Engineer: Which surface of the target does the binder cover?

Analyst: It covers several strands and the C-terminal helix and tail of a BolA/IbaG family iron-sulfur metabolism protein. All structures and binding effects here are computed, not measured in a laboratory.

Engineer: The target sequence is: MKVTPDNVKGYIQQGLECEYIEVDGDGRHFDAVIVSKAFEGKGLLQQQRLVFQVLGDRMEIIHALSMQTFTPEQWAKRA

The starting binder, a nanobody, is: QVQLVESGGGLVQAGGSLRLSCAASGFIRGIQTYGWYRQAPGKEREFVAAIITFGDLTYYADSVKGRFTISRDNAKNTVYLQMNSLKPEDTAVYYCAVLVLRRSRRLRTTTYWGQGTQVTVSS

The two are predicted to dock like this:
Amino acid sequence: MKVTPDNVKGYIQQGLECEYIEVDGDGRHFDAVIVSKAFEGKGLLQQQRLVFQVLGDRMEIIHALSMQTFTPEQWAKRA
Amino acid sequence: QVQLVESGGGLVQAGGSLRLSCAASGFIRGIQTYGWYRQAPGKEREFVAAIITFGDLTYYADSVKGRFTISRDNAKNTVYLQMNSLKPEDTAVYYCAVLVLRRSRRLRTTTYWGQGTQVTVSS
Repeated sequence: MKVTPDNVKGYIQQGLECEYIEVDGDGRHFDAVIVSKAFEGKGLLQQQRLVFQVLGDRMEIIHALSMQTFTPEQWAKRA
Repeated sequence: QVQLVESGGGLVQAGGSLRLSCAASGFIRGIQTYGWYRQAPGKEREFVAAIITFGDLTYYADSVKGRFTISRDNAKNTVYLQMNSLKPEDTAVYYCAVLVLRRSRRLRTTTYWGQGTQVTVSS
């Protein structure tokens, strides 16, 4: 089964409410930008762990995923 | 490339108001955040206000809450900063900034800056 960026985006959105999400990739290596209020109060490692928890066993078919995670406030103040 | 053109700075007495504008052109589809930053002489550039293009969420530095309002006109690709109840400590060069998400070889973000507009608040 070949996984697309839209599939990865959908898997994340099924378990995580996202104010913004974008996924890109070539079917083997994916990267994501994820903005979610669910990340509030969490450090970077905790935010990324939450996404991996949401994905669960689907990481087996995704192969490789790098991510940048932000609360909406972190996103707004990034410049 | 995104180009930013700022306007609206000037000299004003304490208690007065100014409205800053920043018009964006070029690759505007990728703009995720419009922001205002300021830098006073001898100080580091500091965050003033931002508006996120998705959901129209706004954020302000504590020092300007209740006095400054950020807004945007989507049709004109322009962001505004309404500055009321100005104080001498608001004196600074104000910079418009945009955060752009691009699809190159990877998802990456780039910040584009305007050249700045001087705001001087006299006591």

Analyst: Numbering is sequential along each chain, with no antibody scheme. Each trial is built on and compared with the current lead, the best design so far.

Engineer: Sort L107I into one of three bins: stronger binder, weaker binder, or no change.

Analyst: No change is predicted. The binder's Leu107, in CDR3, lies across the target's Glu22, Val23, Asp24, Asp31, Ala32 and Val33, with a backbone hydrogen bond to Asp31. Isoleucine keeps all of that except Ala32, while the binder's Leu101 loses touch with Glu22. Either branched shape seems to fit, and the lead stays.

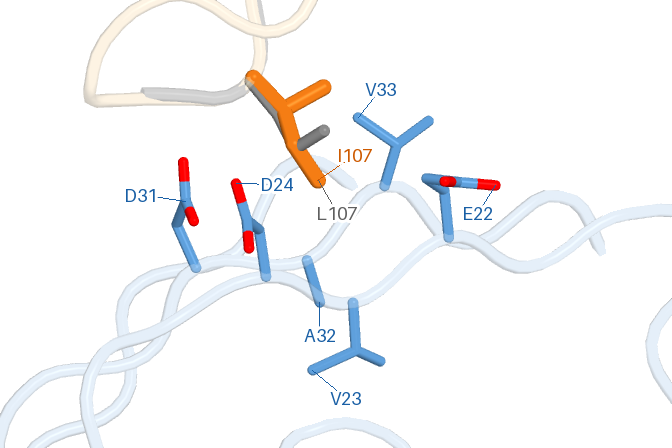
L107I is shown near target Glu22, Asp24, Asp31 and Val33, with the old side chain gray, the new one orange and target residues blue. Only one of the repeated predictions is pictured each time, with dashes for its possible hydrogen bonds; a bond that most other predictions lack is treated as absent in the text.

Engineer: Is T109S likely to make the binder stickier toward the target?

Analyst: No, it is predicted to be less sticky. Thr109 in CDR3 rests against the target's Trp75 and hydrogen-bonds to its Arg78. Serine keeps the bond but loses the tryptophan contact, which suggests that threonine's methyl group provides useful packing.

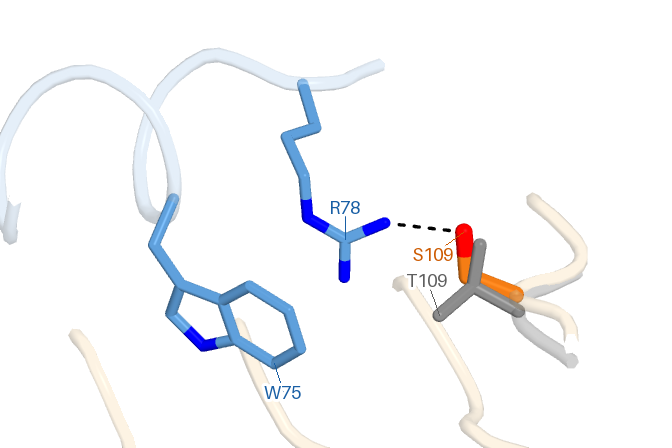
T109S is shown with target Trp75 and Arg78.

Engineer: Assume R103P were introduced. Is binding predicted to drop?

Analyst: No, it's predicted to stay level. Arg103 in CDR3 forms salt bridges with the target's Glu22 and Asp24, whereas proline only grazes Asp24. The binder's Leu101 also loses its contacts, and Leu107 its backbone bond. These losses don't explain a level result, and the lead is unchanged.

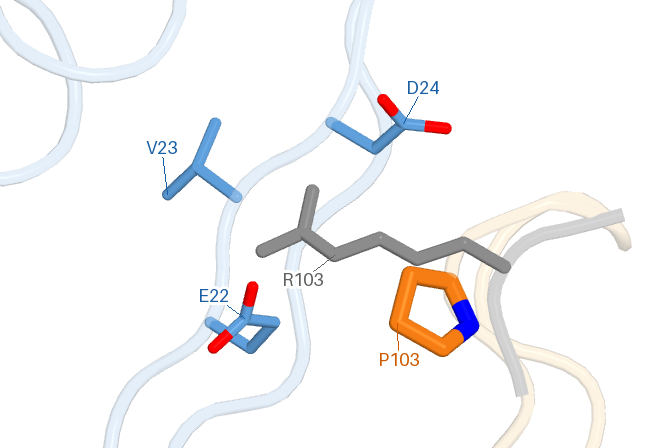
R103P is shown with target Glu22, Val23 and Asp24.

Engineer: Is the F54L+L99M variant predicted to be the better binder?

Analyst: No, it's predicted to be worse. Phe54 in CDR2 spans the target's Glu19, Tyr20, Val35 and Trp75, but leucine reaches only Tyr20. In CDR3, methionine at 99 keeps the target's Arg78 and trades Trp75 for Ala79. Reduced packing around the tryptophan is a plausible cause, though neither substitution can be blamed alone.

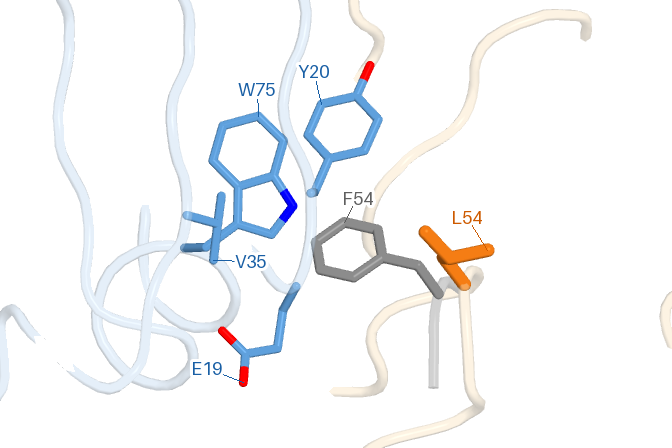
F54L is shown with target Glu19, Tyr20, Val35 and Trp75.

Engineer: My colleague thinks L101H binds more poorly than the current lead. Is that true?

Analyst: Yes, the prediction is far poorer. Leu101 in CDR3 sits against the target's Tyr20 and Glu22, and histidine only brushes these and Val33. Elsewhere in the binder, Leu99 loses Trp75, Arg103 its salt bridge to Asp24, and Leu107 its backbone bond. A flat, polar ring probably fits poorly here and unsettles the loop.

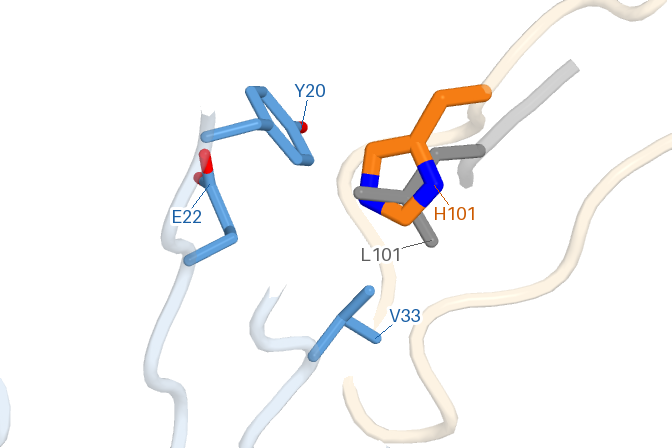
L101H is shown with target Tyr20, Glu22 and Val33.

Engineer: Which bin does T33A fall into: stronger, weaker, or no change?

Analyst: Stronger, by prediction, so it becomes the current lead. Thr33 in CDR1 contacts Ala76 on the target's helix, while alanine only lightly touches Trp75 and Ala76. The contacts don't account for the gain. Perhaps a smaller side chain without a hydroxyl sits more easily beside these nonpolar residues.

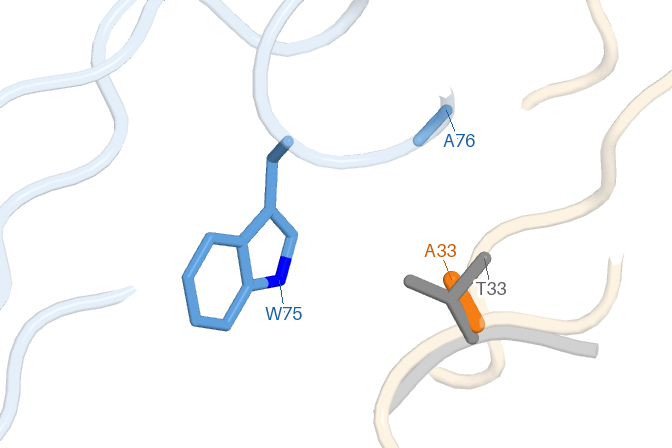
T33A is shown with target Trp75 and Ala76.

Engineer: Would I52V+L101S be likely to make it stickier?

Analyst: No, it is expected to be far less sticky. Ile52 in CDR2 covers the target's Pro72, Trp75 and Ala76, and the shorter valine keeps only Ala76. Serine at 101 replaces leucine's packing with a hydrogen bond to Tyr20. The binder's Arg103 gains a bond to the Val23 backbone, but Leu107 loses Val23, Asp24 and its bond to Asp31. The new polar contacts apparently cannot repay the lost packing, though the substitutions' shares are unknown.

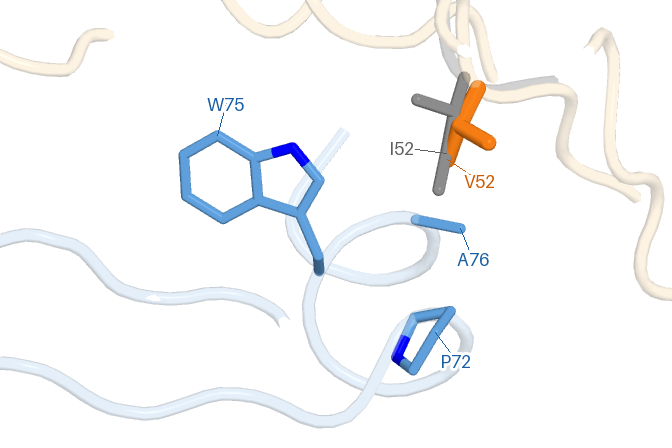
I52V is shown with target Pro72, Trp75 and Ala76.

Engineer: Suppose Y59R+L99Y went in. Is binding predicted to drop?

Analyst: Yes, it's predicted to drop sharply. Tyr59 in CDR2 normally lies along the target's Pro72, Glu73 and Ala76, and Leu99 against Trp75 and Arg78. The variant has no reliable modelled placement, so its contacts can't be read. Losing the ring at 59 or adding bulk at 99 could be responsible.

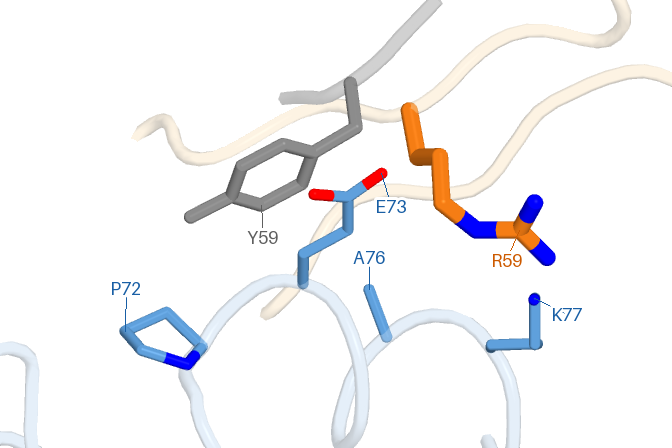
Y59R is shown with target Pro72, Glu73, Ala76 and Lys77.

Engineer: Is L101E predicted to give the better binder?

Analyst: No, a far worse one is predicted, again with no trustworthy arrangement of the complex. Glutamate would put a negative charge where leucine meets the target's Tyr20 and acidic Glu22. Repulsion may contribute, but since histidine also fares badly, the shared problem is probably the loss of a well-fitting hydrophobic side chain.

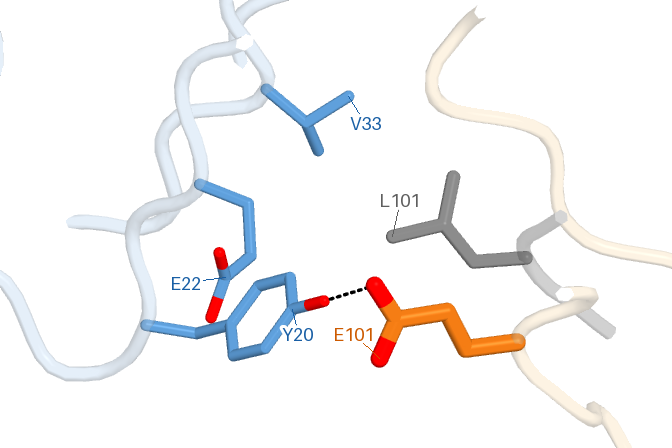
L101E is shown with target Tyr20, Glu22 and Val33.

Engineer: My colleague expects R108E to bind more poorly than the current lead. Does it?

Analyst: No, predicted binding is comparable. Neither arginine nor glutamate at this CDR3 position makes lasting contact with the target, which probably explains why charge reversal is tolerated. The neighboring Leu107 loses the target's Val23 at no evident cost. The lead stays.

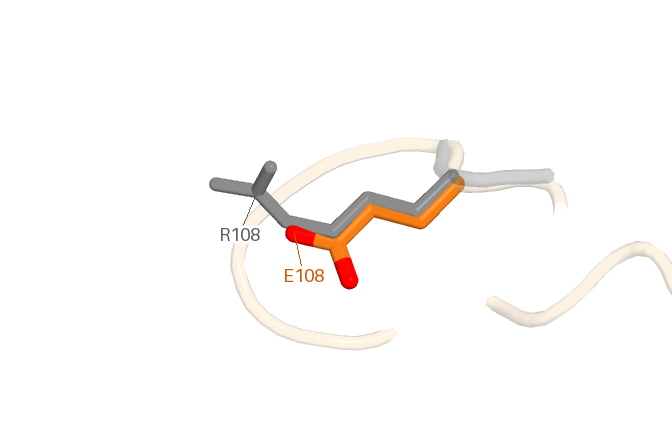
R108E is shown with no target residue close enough to be drawn.

Engineer: Sort Q32M: stronger binder, weaker binder, or no change.

Analyst: The prediction is no change. Gln32 in CDR1 leans on the target's Trp75. Methionine, similarly slender and flexible, keeps that contact and adds Tyr20. The extra contact brings no clear benefit, so glutamine remains.

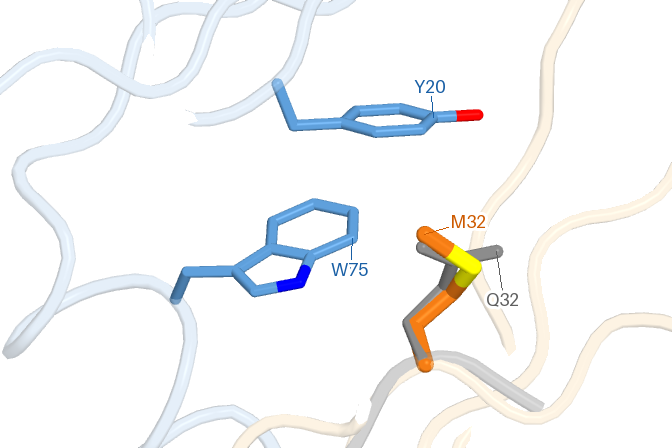
Q32M is shown with target Tyr20 and Trp75.

Engineer: Is Y59S likely to make the binder stickier?

Analyst: No, it is predicted to be much less sticky. Tyrosine's broad contact with the target's Pro72, Glu73 and Ala76 gives way to faint contact with Glu73, Ala76 and Lys77, and the binder's Leu107 loses Val23. Serine still offers a hydroxyl, so the missing ring is the likely cause.

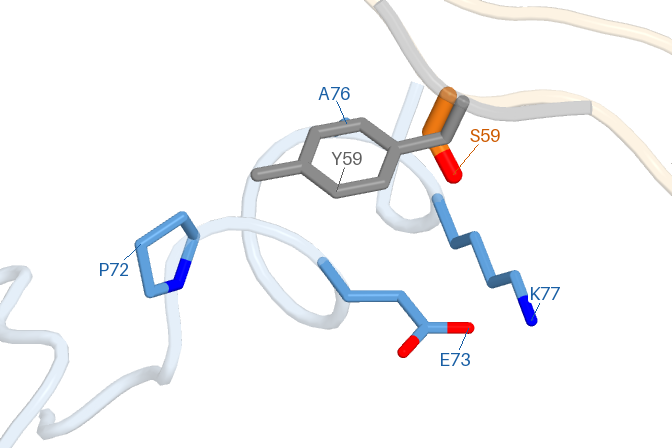
Y59S is shown with target Pro72, Glu73, Ala76 and Lys77.

Engineer: Assume Q32F were introduced. Would predicted binding drop?

Analyst: Yes, steeply. Glutamine lies against the target's Trp75, but with phenylalanine the complex has no dependable modelled arrangement. Since methionine is tolerated, hydrophobicity is unlikely to be the trouble. A wide, rigid ring may not fit beside the target's Tyr20 and Trp75.

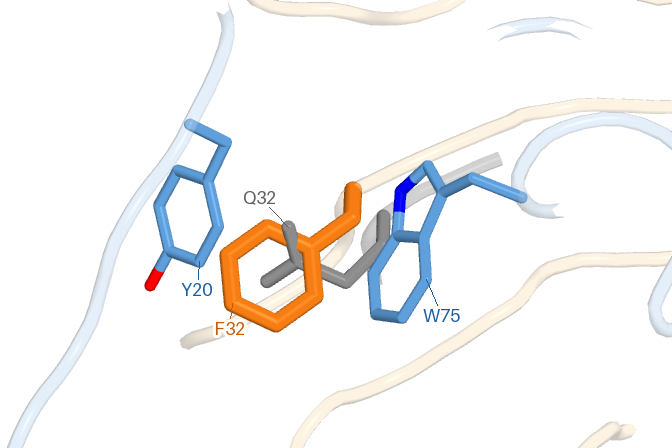
Q32F is shown with target Tyr20 and Trp75.

Engineer: Is the Q32R variant predicted to be the better binder?

Analyst: No, it's predicted to be comparable, and the lead stays. Arginine keeps glutamine's contact with the target's Trp75 and adds a backbone hydrogen bond with it, plus packing and a hydrogen bond with Tyr20. Position 32 seems to accept flexible side chains, even long ones, without rewarding their extra contacts.

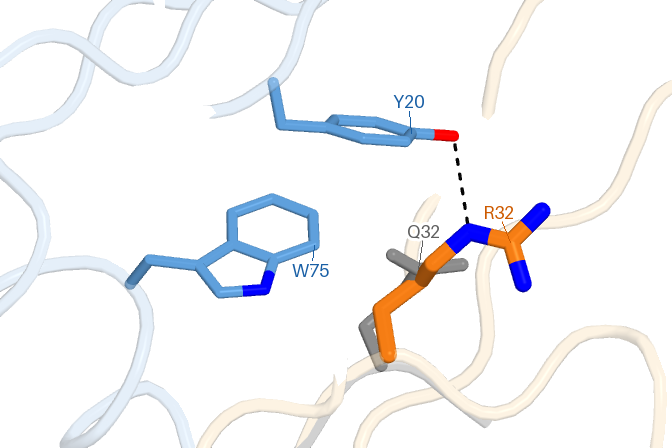
Q32R is shown with target Tyr20 and Trp75.

Engineer: Is it true, as my colleague thinks, that F54M+Y59F binds more poorly?

Analyst: No, binding is modelled as comparable, so neither is adopted. In the current lead, Phe54 contacts just the target's Glu19, and methionine meets Tyr20 instead. Phenylalanine at 59 keeps tyrosine's contacts with Pro72, Glu73 and Ala76, while the binder's Leu107 loses Val23. This supports the idea that the ring at 59 matters more than the hydroxyl.

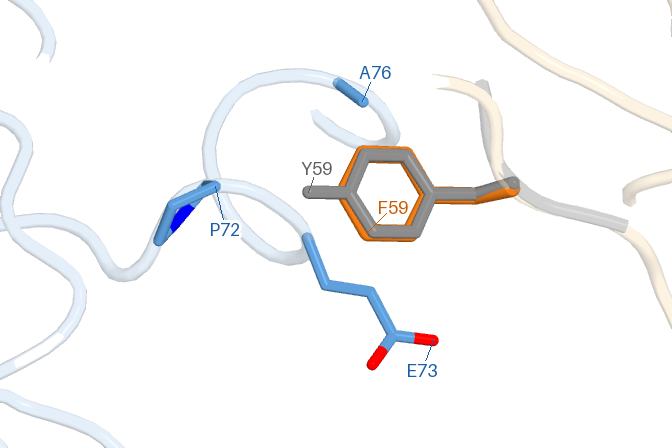
Y59F is shown with target Pro72, Glu73 and Ala76.

Engineer: Which bin for R103K+R106G: stronger, weaker, or no change?

Analyst: It's predicted stronger and becomes the current lead. Lysine at 103 keeps the salt bridge to the target's Glu22 and lies against Asp24 without bridging to it. Also in CDR3, Arg106 only skims Asp31, whereas glycine makes a backbone hydrogen bond to Asp24.

Elsewhere, the binder's Gln32 gains a hydrogen bond to Trp75 and its Leu57 gains contact with Pro72. Its Tyr37 loses a bond to the Lys77 backbone, and Leu107 a backbone bond to Gln68. Glycine's flexibility may help the loop settle, but neither substitution can take the credit alone.

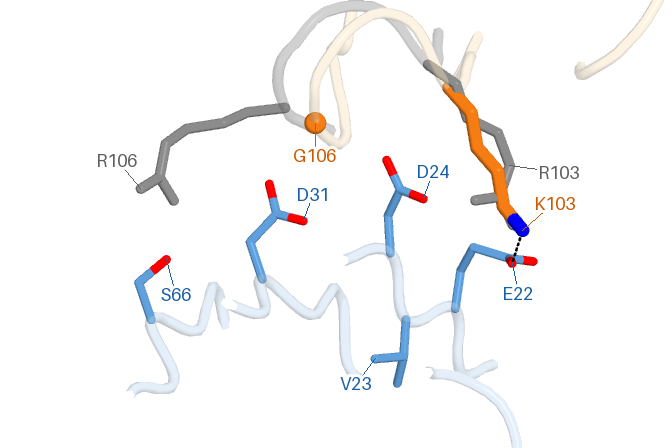
R103K+R106G is shown with target Glu22, Val23, Asp24, Asp31 and Ser66.

Engineer: Is I52L likely to make the binder stickier?

Analyst: Yes, it is predicted to be stickier, and it is carried forward. In the current lead, Ile52 touches the target's Pro72 and Ala76. Leucine keeps both and reaches Trp75 too. It is the same size but branches farther from the backbone, which probably suits this nonpolar face of the helix.

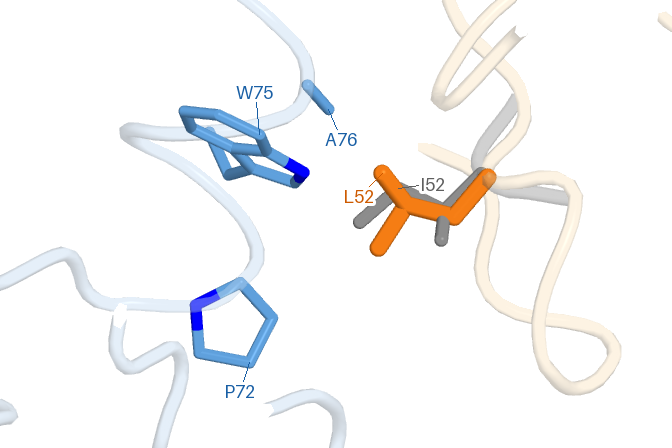
I52L is shown with target Pro72, Trp75 and Ala76.

Engineer: Which design is best overall?

Analyst: The one carrying T33A+I52L+R103K+R106G. It is predicted to bind far better than the start, with a confidently modelled interface. Its sequence is: QVQLVESGGGLVQAGGSLRLSCAASGFIRGIQAYGWYRQAPGKEREFVAAILTFGDLTYYADSVKGRFTISRDNAKNTVYLQMNSLKPEDTAVYYCAVLVLRKSRGLRTTTYWGQGTQVTVSS

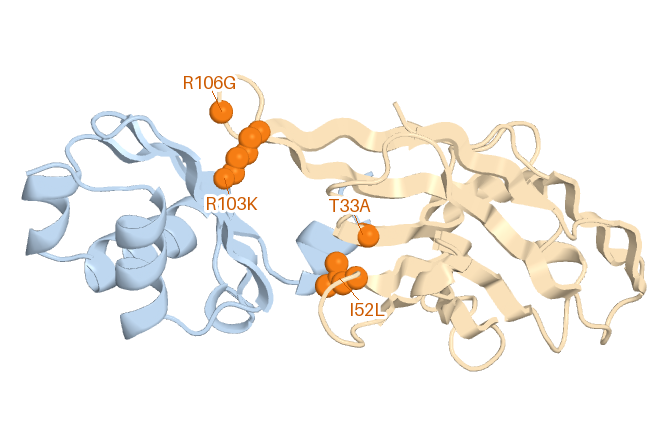
The final complex shows the target in pale blue, the binder in pale orange and the side chains that differ from the start as orange spheres.

Engineer: What does this target want from a binder?

Analyst: The predictions favor close nonpolar packing on its helix, around Pro72, Trp75 and Ala76. On the binder, that means leucine at 52, an aromatic ring at 59, threonine rather than serine at 109, and alanine at 33. Phe54 and Leu99 also meet Trp75, though neither is changed alone. The framework's Tyr37, Phe47 and Trp113 cover the target's end at Lys77 and Ala79.

Over the target's strands, the predictions favor leucine at 101 and either leucine or isoleucine at 107. Lys103 with Gly106 suits the acidic Glu22 and Asp24, although salt bridges from 103 appear dispensable. Position 32 accepts several flexible side chains, and 108 tolerates either charge.

They argue against polar or charged residues at 101, phenylalanine at 32, a small side chain at 59, and giving up packing in exchange for hydrogen bonds.